The target, an RNA polymerase sigma-70 region 2 domain-containing protein from a Pseudonocardiales bacterium, presents a largely helical surface on which aliphatic and aromatic side chains lie among charged ones. A binder must cover the nonpolar patches without stripping water from charges that it cannot pair. Here the binder is a nanobody, and each mutant is compared with the template, meaning the best design so far. All structures and changes in binding are computational predictions rather than experimental observations.

Target sequence: MDEPHVFGPRPLAGFLSTMCGDGADDLLVAAGRGDMVAFADFYDRTVHAVYGLLRGVLGEAGGADQAAQRVYLTLWRTAPWFDPAGVSACSVLLLAARRELVKPLRAILAK

Starting nanobody: QVQLVESVGGLVQPGDSLRLSCAASGPTFSIYSMAWFRQVPGKEREFVSHINPLQFAHYADSVEGRFTISRDSAKRTVYLQMNTLAPEDTAAYYCAAIRMLGGPRSRRFRVVSWGQGTLVTVSS

This is the structural model for those sequences.
Amino acid sequence: MDEPHVFGPRPLAGFLSTMCGDGADDLLVAAGRGDMVAFADFYDRTVHAVYGLLRGVLGEAGGADQAAQRVYLTLWRTAPWFDPAGVSACSVLLLAARRELVKPLRAILAK
Amino acid sequence: QVQLVESVGGLVQPGDSLRLSCAASGPTFSIYSMAWFRQVPGKEREFVSHINPLQFAHYADSVEGRFTISRDSAKRTVYLQMNTLAPEDTAAYYCAAIRMLGGPRSRRFRVVSWGQGTLVTVSS
């Protein structure tokens, strides 16, 4: 019983492997302590995958670059509360990206 | 697809300053790191500087302290301010959009798009 949906188990595992590499948790922990260079490293490693996800759903005119900026602003603001023992940095990043996608989808469906 | 257009370079004297700009077109400027490279004829292009969208910059040792990279997201433009120019800075300068494969201090990257290049000549 598989849903033919964007975030199915197999594509998600491959996507997460592409999106983040080793050390993403440590970078986000350091960012939560104010390390801007660690956050810039985290951004550089992940932004193209995040943008690709957002662009794939929102389309060319859907503001995927602004959505990506909001995702990273959210991660920066919430990084002090990040606990890698509970959840990975990549999972937090994916959830923030998903949040940006839900708003436009709900608006479309409400019509 | 990012298209990059550099400003006209110039002929200057040792000790002079020159500012290059690079206008980017296309939808992805806001997420790419931007870089400058330079090339002397017959040699490989060498890294000069890059800056990511969070404004973190890195420089080749040979230009650090003399060159400053900056970017303006509203104008979709990256700049290279070159101070205290010397004859060894004579080269074709290329703007590039790059994808970093490590952090902002890393030298691991992939060039996504190149500008056409602009010549800077520092007379001896």

Residues are numbered sequentially along each chain, not by an antibody convention. Initially, the nanobody's CDR1 loop lies against the target's Val47, His48, Tyr51 and Asp65. CDR2 covers Met36, Val37, Phe39, Ala40 and Tyr43 and hydrogen-bonds to Asp44, while CDR3 meets Ala40, Asp41, Asp44 and His48.

## Position 33

Glutamate in place of Ser33, in CDR1, produces much weaker predicted binding. The serine only grazes the target's Asp44, and the mutant has no reliably modelled pose. A longer, negatively charged side chain beside that aspartate plausibly brings both crowding and repulsion.

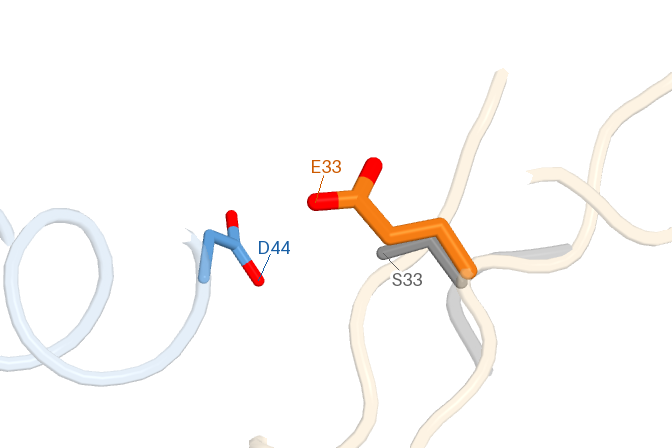
Glutamate (orange) in place of Ser33 (gray) near the target's Asp44 (blue), with the mutant laid onto the template's pose. Each close-up shows one of several predicted models, with close polar atoms joined by dashes; the discussion ignores those that don't recur across predictions.

## Positions 30 and 56

The mutant with phenylalanine in place of Ser30 and tyrosine in place of Phe56 loses much of its predicted affinity. In the template, Ser30 hydrogen-bonds to the target's Asp65, and Phe56 of CDR2 rests on Met36, Val37 and Ala40. No dependable complex emerges. Removing a hydroxyl from a polar contact and adding one at a nonpolar patch could each be costly.

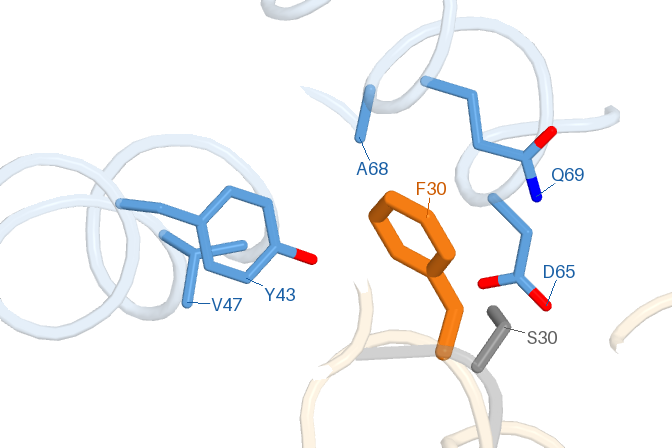
Phenylalanine in place of Ser30, with the target's Tyr43, Val47, Asp65, Ala68 and Gln69.

## Positions 30 and 52

With histidine in place of Ser30 and arginine in place of Asn52, affinity is expected to fall sharply. The original residues hydrogen-bond to the target's Asp65 and Asp44, respectively, whereas the mutant cannot be placed with confidence. Arginine might seem a natural partner for aspartate, but either replacement may be too large for a contact made by a short side chain.

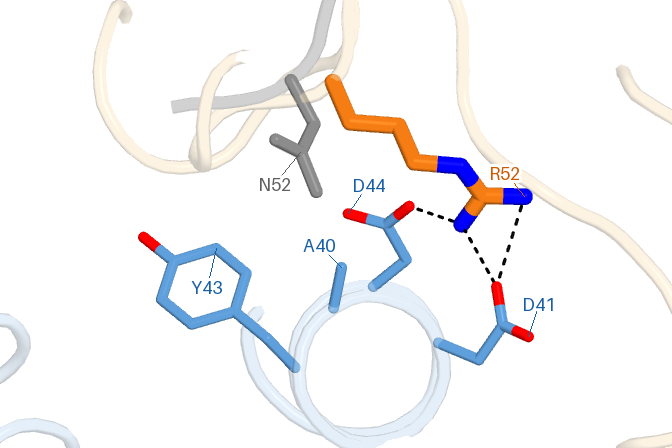
Arginine in place of Asn52, with the target's Ala40, Asp41, Tyr43 and Asp44.

## Positions 32 and 102

Applied to the template, lysine in place of Tyr32 and proline in place of Gly102 disfavor predicted binding. Tyr32 lies against the target's His48, and Gly102 of CDR3 skims Asp41 and Asp44. The mutant's pose is uncertain, leaving the loss of a ring and the restriction of a flexible backbone as equally possible causes.

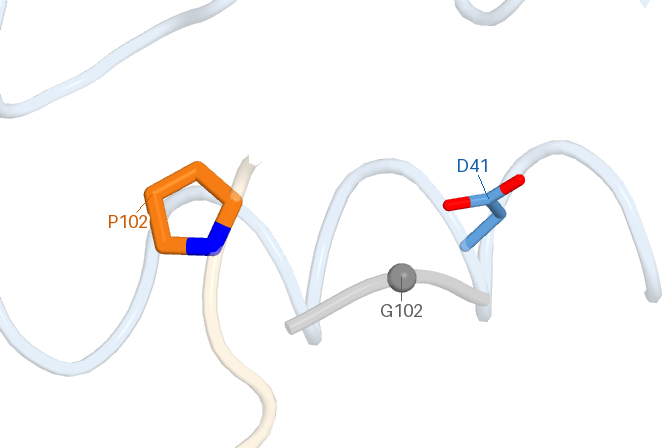
Proline in place of Gly102 near the target's Asp41, with the mutant laid onto the template's pose.

## Position 103

With leucine in place of Gly103, the nanobody is predicted to bind far less tightly. The glycine backbone hydrogen-bonds to the target's Asp41, and the mutant finds no convincing pose. This part of CDR3 may lack room for a side chain, or need a conformation that glycine adopts most easily.

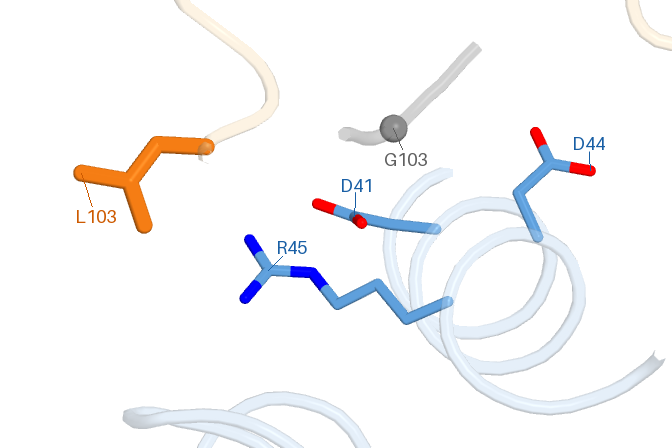
Leucine in place of Gly103 near the target's Asp41, Asp44 and Arg45, with the mutant laid onto the template's pose.

## Position 99

Tyrosine in place of Arg99, in CDR3, produces tighter predicted binding, and the mutant becomes the template. Both residues contact the target's His48, but a neutral ring may suit the imidazole better. The whole pose also shifts. The nanobody's Ile31 gains a backbone hydrogen bond to Tyr43 and contact with Asp65, and its Tyr32 hydrogen-bonds to His48. The bond from Ser30 to Asp65 is lost, as are the contacts of Ile31 with Val47 and Pro104 with Ala40.

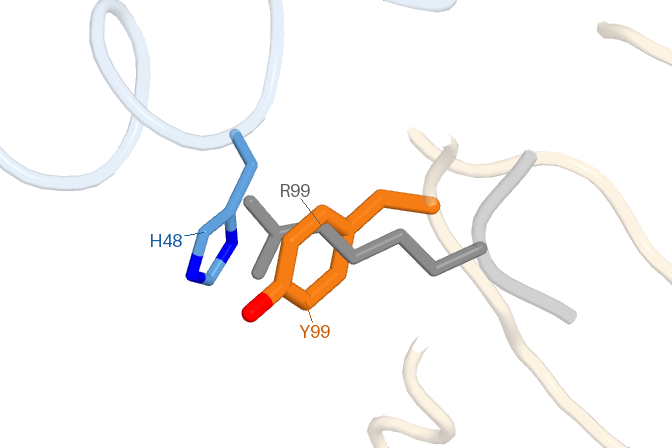
Tyrosine in place of Arg99, with the target's His48.

## Positions 32 and 106

The mutant carrying asparagine in place of Tyr32 and tryptophan in place of Ser106 loses predicted affinity. Asparagine keeps the hydrogen bond to the target's His48 but not the ring's packing against His48 and Tyr51. In CDR3, Ser106 has a backbone bond to the target's Arg45, whereas tryptophan makes no lasting contact, and nanobody residues 100 to 102 also release Arg45. Ser30 regains its bond to Asp65, apparently too little to compensate.

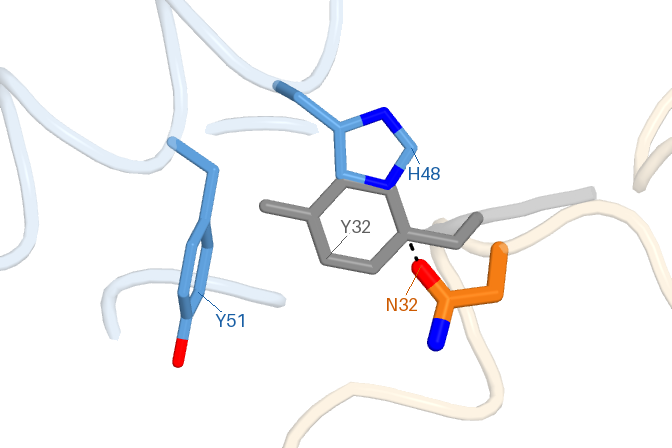
Asparagine in place of Tyr32, with the target's His48 and Tyr51.

## Positions 32 and 56

Given tryptophan in place of Tyr32 and arginine in place of Phe56, affinity is expected to drop steeply. No trustworthy pose remains. Tryptophan may fit poorly where tyrosine meets the target's His48 and Tyr51, and arginine brings a charge to the nonpolar patch of Met36, Val37 and Ala40. Either could account for the result.

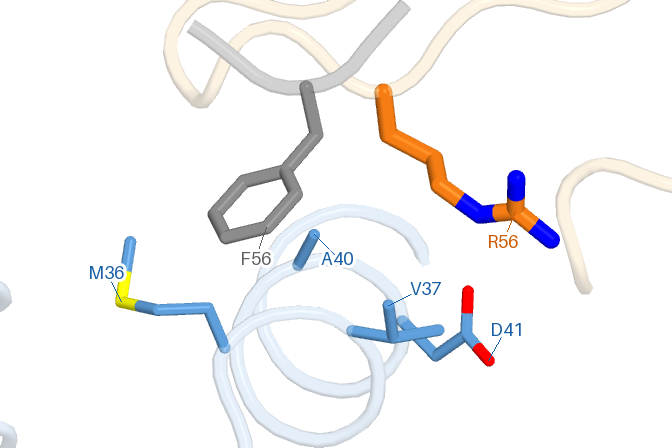
Arginine in place of Phe56, with the target's Met36, Val37, Ala40 and Asp41.

## Position 30

Applied to the template, glycine in place of Ser30 disfavors modelled binding. The serine now only brushes the target's Tyr43, Asp65 and Gln69, and glycine actually adds a backbone hydrogen bond to Gln69. However, CDR3 residues 100 to 102 lose their contacts with the target's Arg45, suggesting that a local gain is outweighed by a disturbance elsewhere.

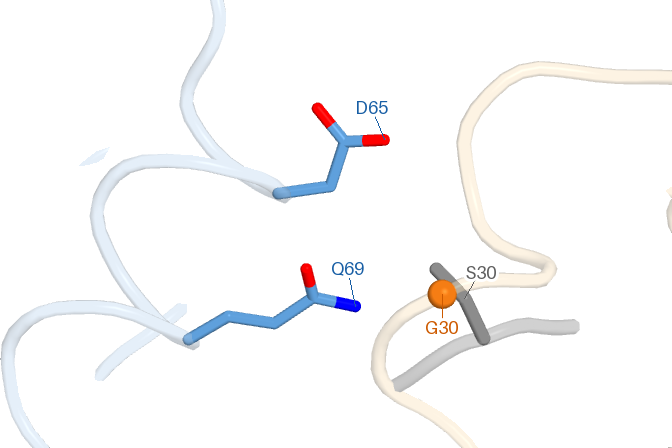
Glycine in place of Ser30, with the target's Asp65 and Gln69.

## Position 106

With asparagine in place of Ser106, the nanobody is predicted to bind less tightly. Like tryptophan, asparagine loses the backbone bond to the target's Arg45. The nanobody's Leu101 and Gly103 lose theirs too, and Pro104 leaves the target's Leu27, although Arg107 gains a salt bridge to Asp41. The small serine may help CDR3 hold its shape in this template.

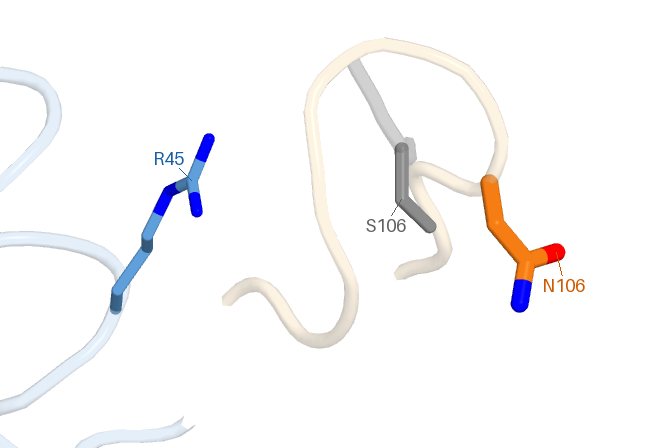
Asparagine in place of Ser106, with the target's Arg45.

## Positions 28 and 104

Glycine in place of Thr28, together with asparagine in place of Pro104, produces tighter predicted binding, and both are carried forward. Where threonine rests on the target's Tyr51, glycine forms backbone hydrogen bonds to Tyr51 and Asp65. Its CDR1 neighbors Pro27 and Ile31 gain contacts with Arg55 and Ala68, respectively. Asn104 makes only a glancing contact with Asp41, giving up the proline's contacts with Gly23, Leu27 and Arg45. The nanobody's Tyr32 also leaves His48, and Ser33 loses a bond to Asp44. A closer approach by the start of CDR1 could explain the gain, but neither substitution is tested alone.

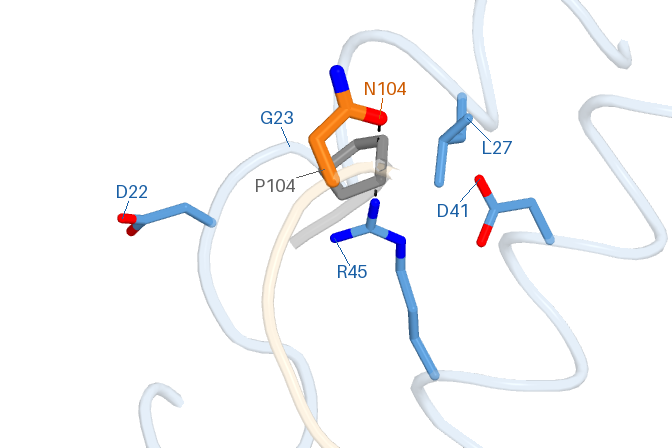
Asparagine in place of Pro104, with the target's Asp22, Gly23, Leu27, Asp41 and Arg45.

## Position 31

The mutant with leucine in place of Ile31 suffers a large loss of predicted affinity. Both isomers form a backbone hydrogen bond to the target's Tyr43 and sit against Tyr51, Asp65 and Ala68, so the contacts do not explain the difference. Isoleucine's branching next to the backbone may matter for the fit.

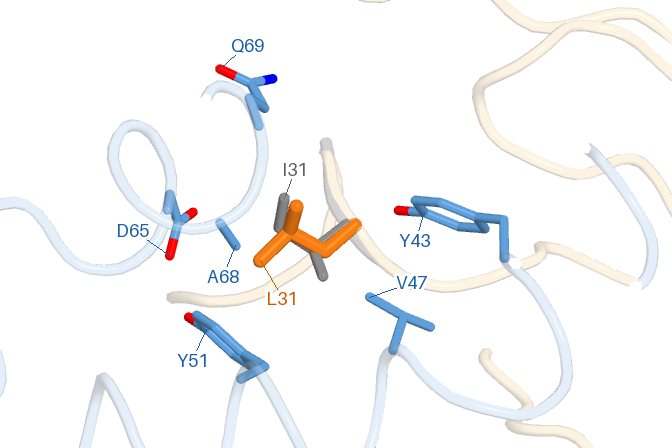
Leucine in place of Ile31, with the target's Tyr43, Val47, Tyr51, Asp65, Ala68 and Gln69.

## Positions 32 and 99

With tryptophan in place of Tyr32 and leucine in place of Tyr99, affinity is expected to decrease greatly. Position 32 still touches the target's Tyr51 and position 99 still touches His48, while the nanobody's Asn104 even gains a hydrogen bond to Asp44. These contacts offer no explanation, though an oversized ring at 32 or a missing one at 99 might.

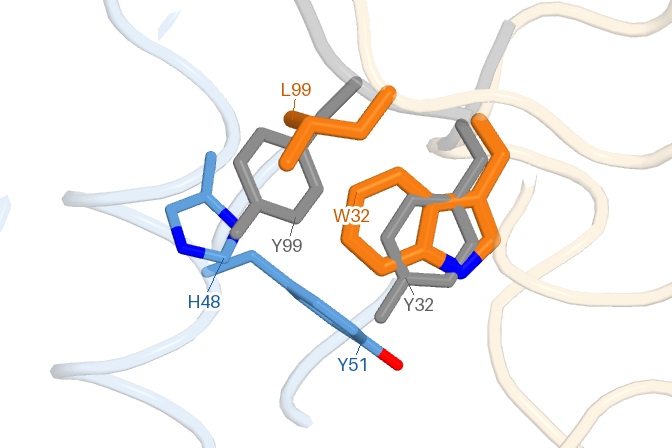
Tryptophan in place of Tyr32 and leucine in place of Tyr99, with the target's His48 and Tyr51.

## Position 33

Applied to the template, proline in place of Ser33 favors predicted binding and is retained. Proline itself touches the target's Asp44 and Val47 only lightly, where serine brushes Asp44. The gains lie elsewhere, as the nanobody's Tyr32 recovers its hydrogen bond to His48, and Asn104 packs against Asp41 and bonds to Asp44. Compact and uncharged, unlike glutamate, proline may steady CDR1 without crowding the aspartate.

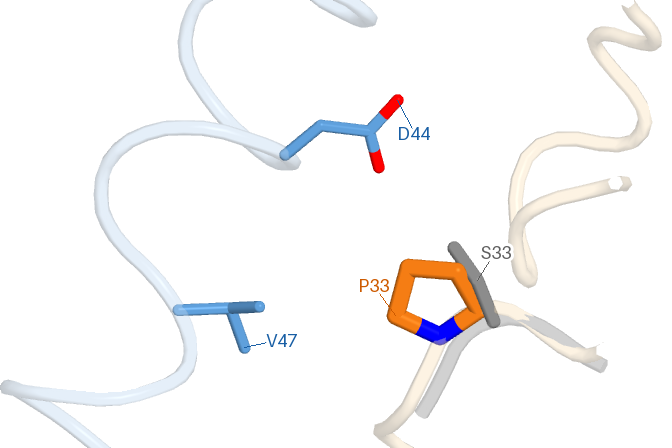
Proline in place of Ser33, with the target's Asp44 and Val47.

## Positions 31 and 99

With alanine in place of Ile31 and lysine in place of Tyr99, the nanobody is predicted to bind much less tightly. Alanine keeps the target's Tyr43 and Tyr51 as partners but no longer reaches Asp65 or Ala68, and lysine remains against His48. Although Ser30 gains a bond to Asp65, hydrogen bonds from the nanobody's Gly28, Tyr32 and Asn104 disappear. An underfilled site at 31 and the return of a flexible cation at 99 may both contribute.

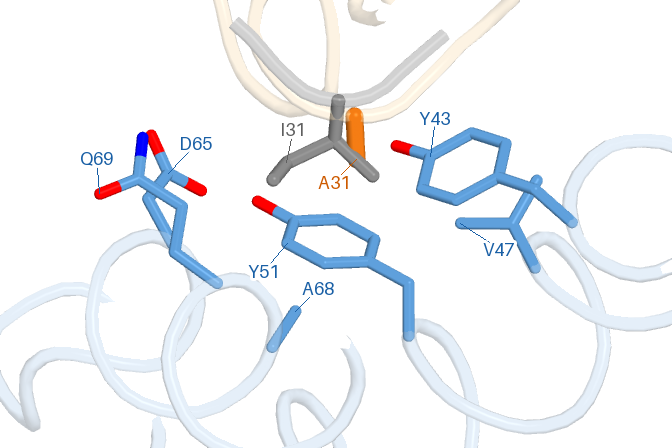
Alanine in place of Ile31, with the target's Tyr43, Val47, Tyr51, Asp65, Ala68 and Gln69.

## Positions 30 and 32

Aspartate in place of Ser30, combined with histidine in place of Tyr32, produces tighter predicted binding, and the pair enters the template. Aspartate keeps the serine's faint contacts with the target's Tyr43 and Gln69, though not with Asp65. Histidine stays against Tyr51 but lacks the bond to His48. The nanobody's Tyr99 gains contact with Val47, while Asn104 loses its bond to Asp44. A smaller ring at 32 may let Tyr99 settle in, but the contacts do not clearly account for the gain.

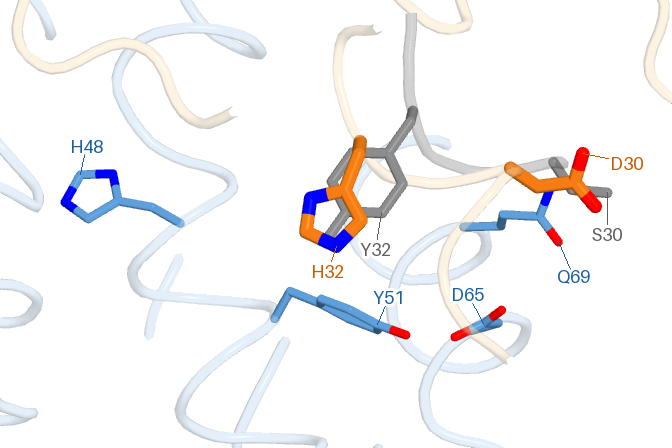
Histidine in place of Tyr32 and aspartate in place of Ser30, with the target's His48, Tyr51, Asp65 and Gln69.

## Positions 31 and 33

The mutant with arginine in place of Ile31 and leucine in place of Pro33 loses a great deal of predicted affinity. Its pose cannot be established. Arginine could in principle pair with the target's Asp65, but may not fit the isoleucine's place among Tyr51, Asp65 and Ala68. Leucine, meanwhile, adds bulk beside Asp44 and Val47 and removes proline's backbone constraint.

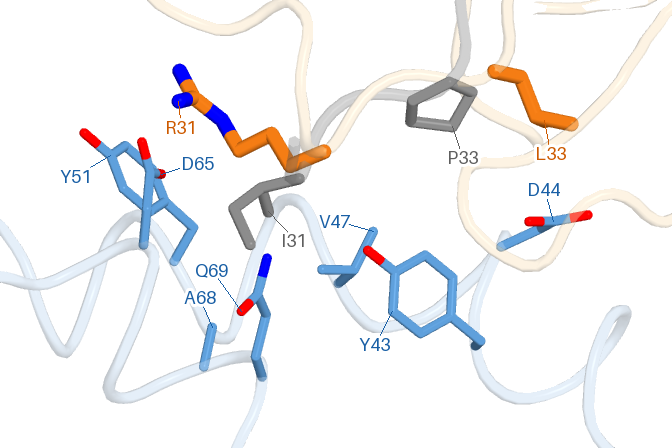
Arginine in place of Ile31 and leucine in place of Pro33, with the target's Tyr43, Asp44, Val47, Tyr51, Asp65, Ala68 and Gln69.

## Position 99

With phenylalanine in place of Tyr99, affinity is expected to stay about the same, and the template keeps tyrosine. Both rings lie against the target's Val47 and His48, and phenylalanine also reaches Tyr51. The ring therefore appears to matter more than the hydroxyl.

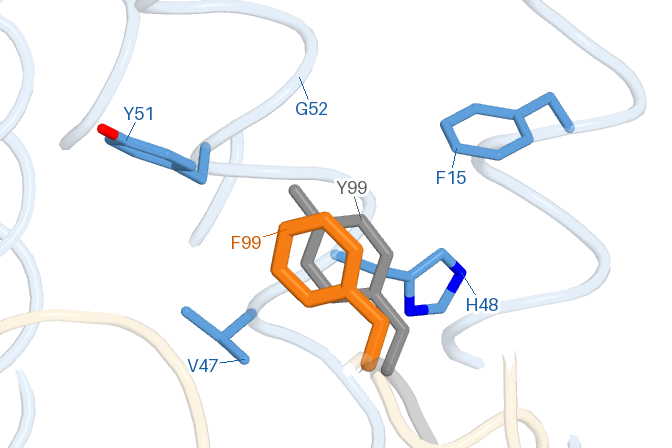
Phenylalanine in place of Tyr99, with the target's Phe15, Val47, His48, Tyr51 and Gly52.

## What the target asks of a binder

The best design carries Gly28, Asp30, His32, Pro33, Tyr99 and Asn104. It is predicted to bind far more tightly than the starting nanobody, with a confidently modelled interface.

Final nanobody: QVQLVESVGGLVQPGDSLRLSCAASGPGFDIHPMAWFRQVPGKEREFVSHINPLQFAHYADSVEGRFTISRDSAKRTVYLQMNTLAPEDTAAYYCAAIYMLGGNRSRRFRVVSWGQGTLVTVSS

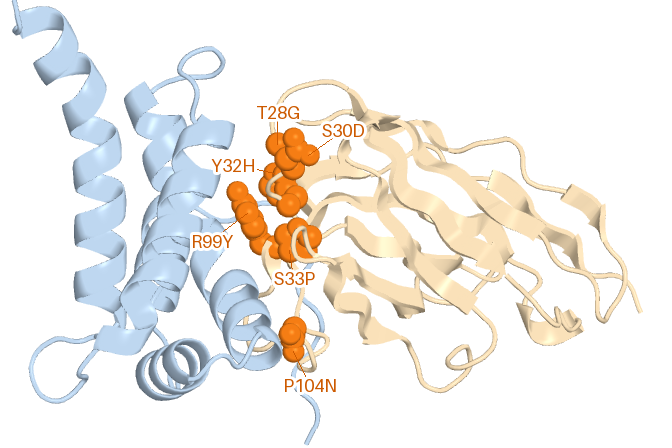
The final complex, with the target in pale blue, the nanobody in pale orange and the side chains that differ from the start as orange spheres.

In CDR1, the predictions favor isoleucine specifically at 31, against the target's Tyr51, Asp65 and Ala68, and a compact proline at 33. Glycine at 28, whose backbone bonds to Tyr51 and Asp65, and aspartate at 30 with a small ring at 32 are also favored, although each enters as part of a pair.

CDR2 keeps its original residues. The short, polar Asn52 meets the target's Asp44, while the nonpolar Pro53, Leu54 and Phe56 cover the stretch from Met36 to Tyr43. In CDR3, the predictions favor an aromatic ring at 99, over Val47 and His48, with Met100 and Asn104 meeting the target's Asp44 and Asn104 also reaching Asp41. Further contacts, none probed by substitution, join the nanobody's Leu101 to Val6, Arg108 to Glu3, Arg110 to Phe15, and its framework residues Phe37 and Trp114 to Phe7.

The predictions argue against leucine at 31 or 103, glutamate at 33, glycine at 30 and asparagine at 106, each tested alone in the template of the time. Less conclusively, paired substitutions warn against large rings at 30, tryptophan at 32, added polarity at 56 and long cations at 31, 52 or 99. Despite its exposed aspartates, this site appears to reward close fit more than added positive charge.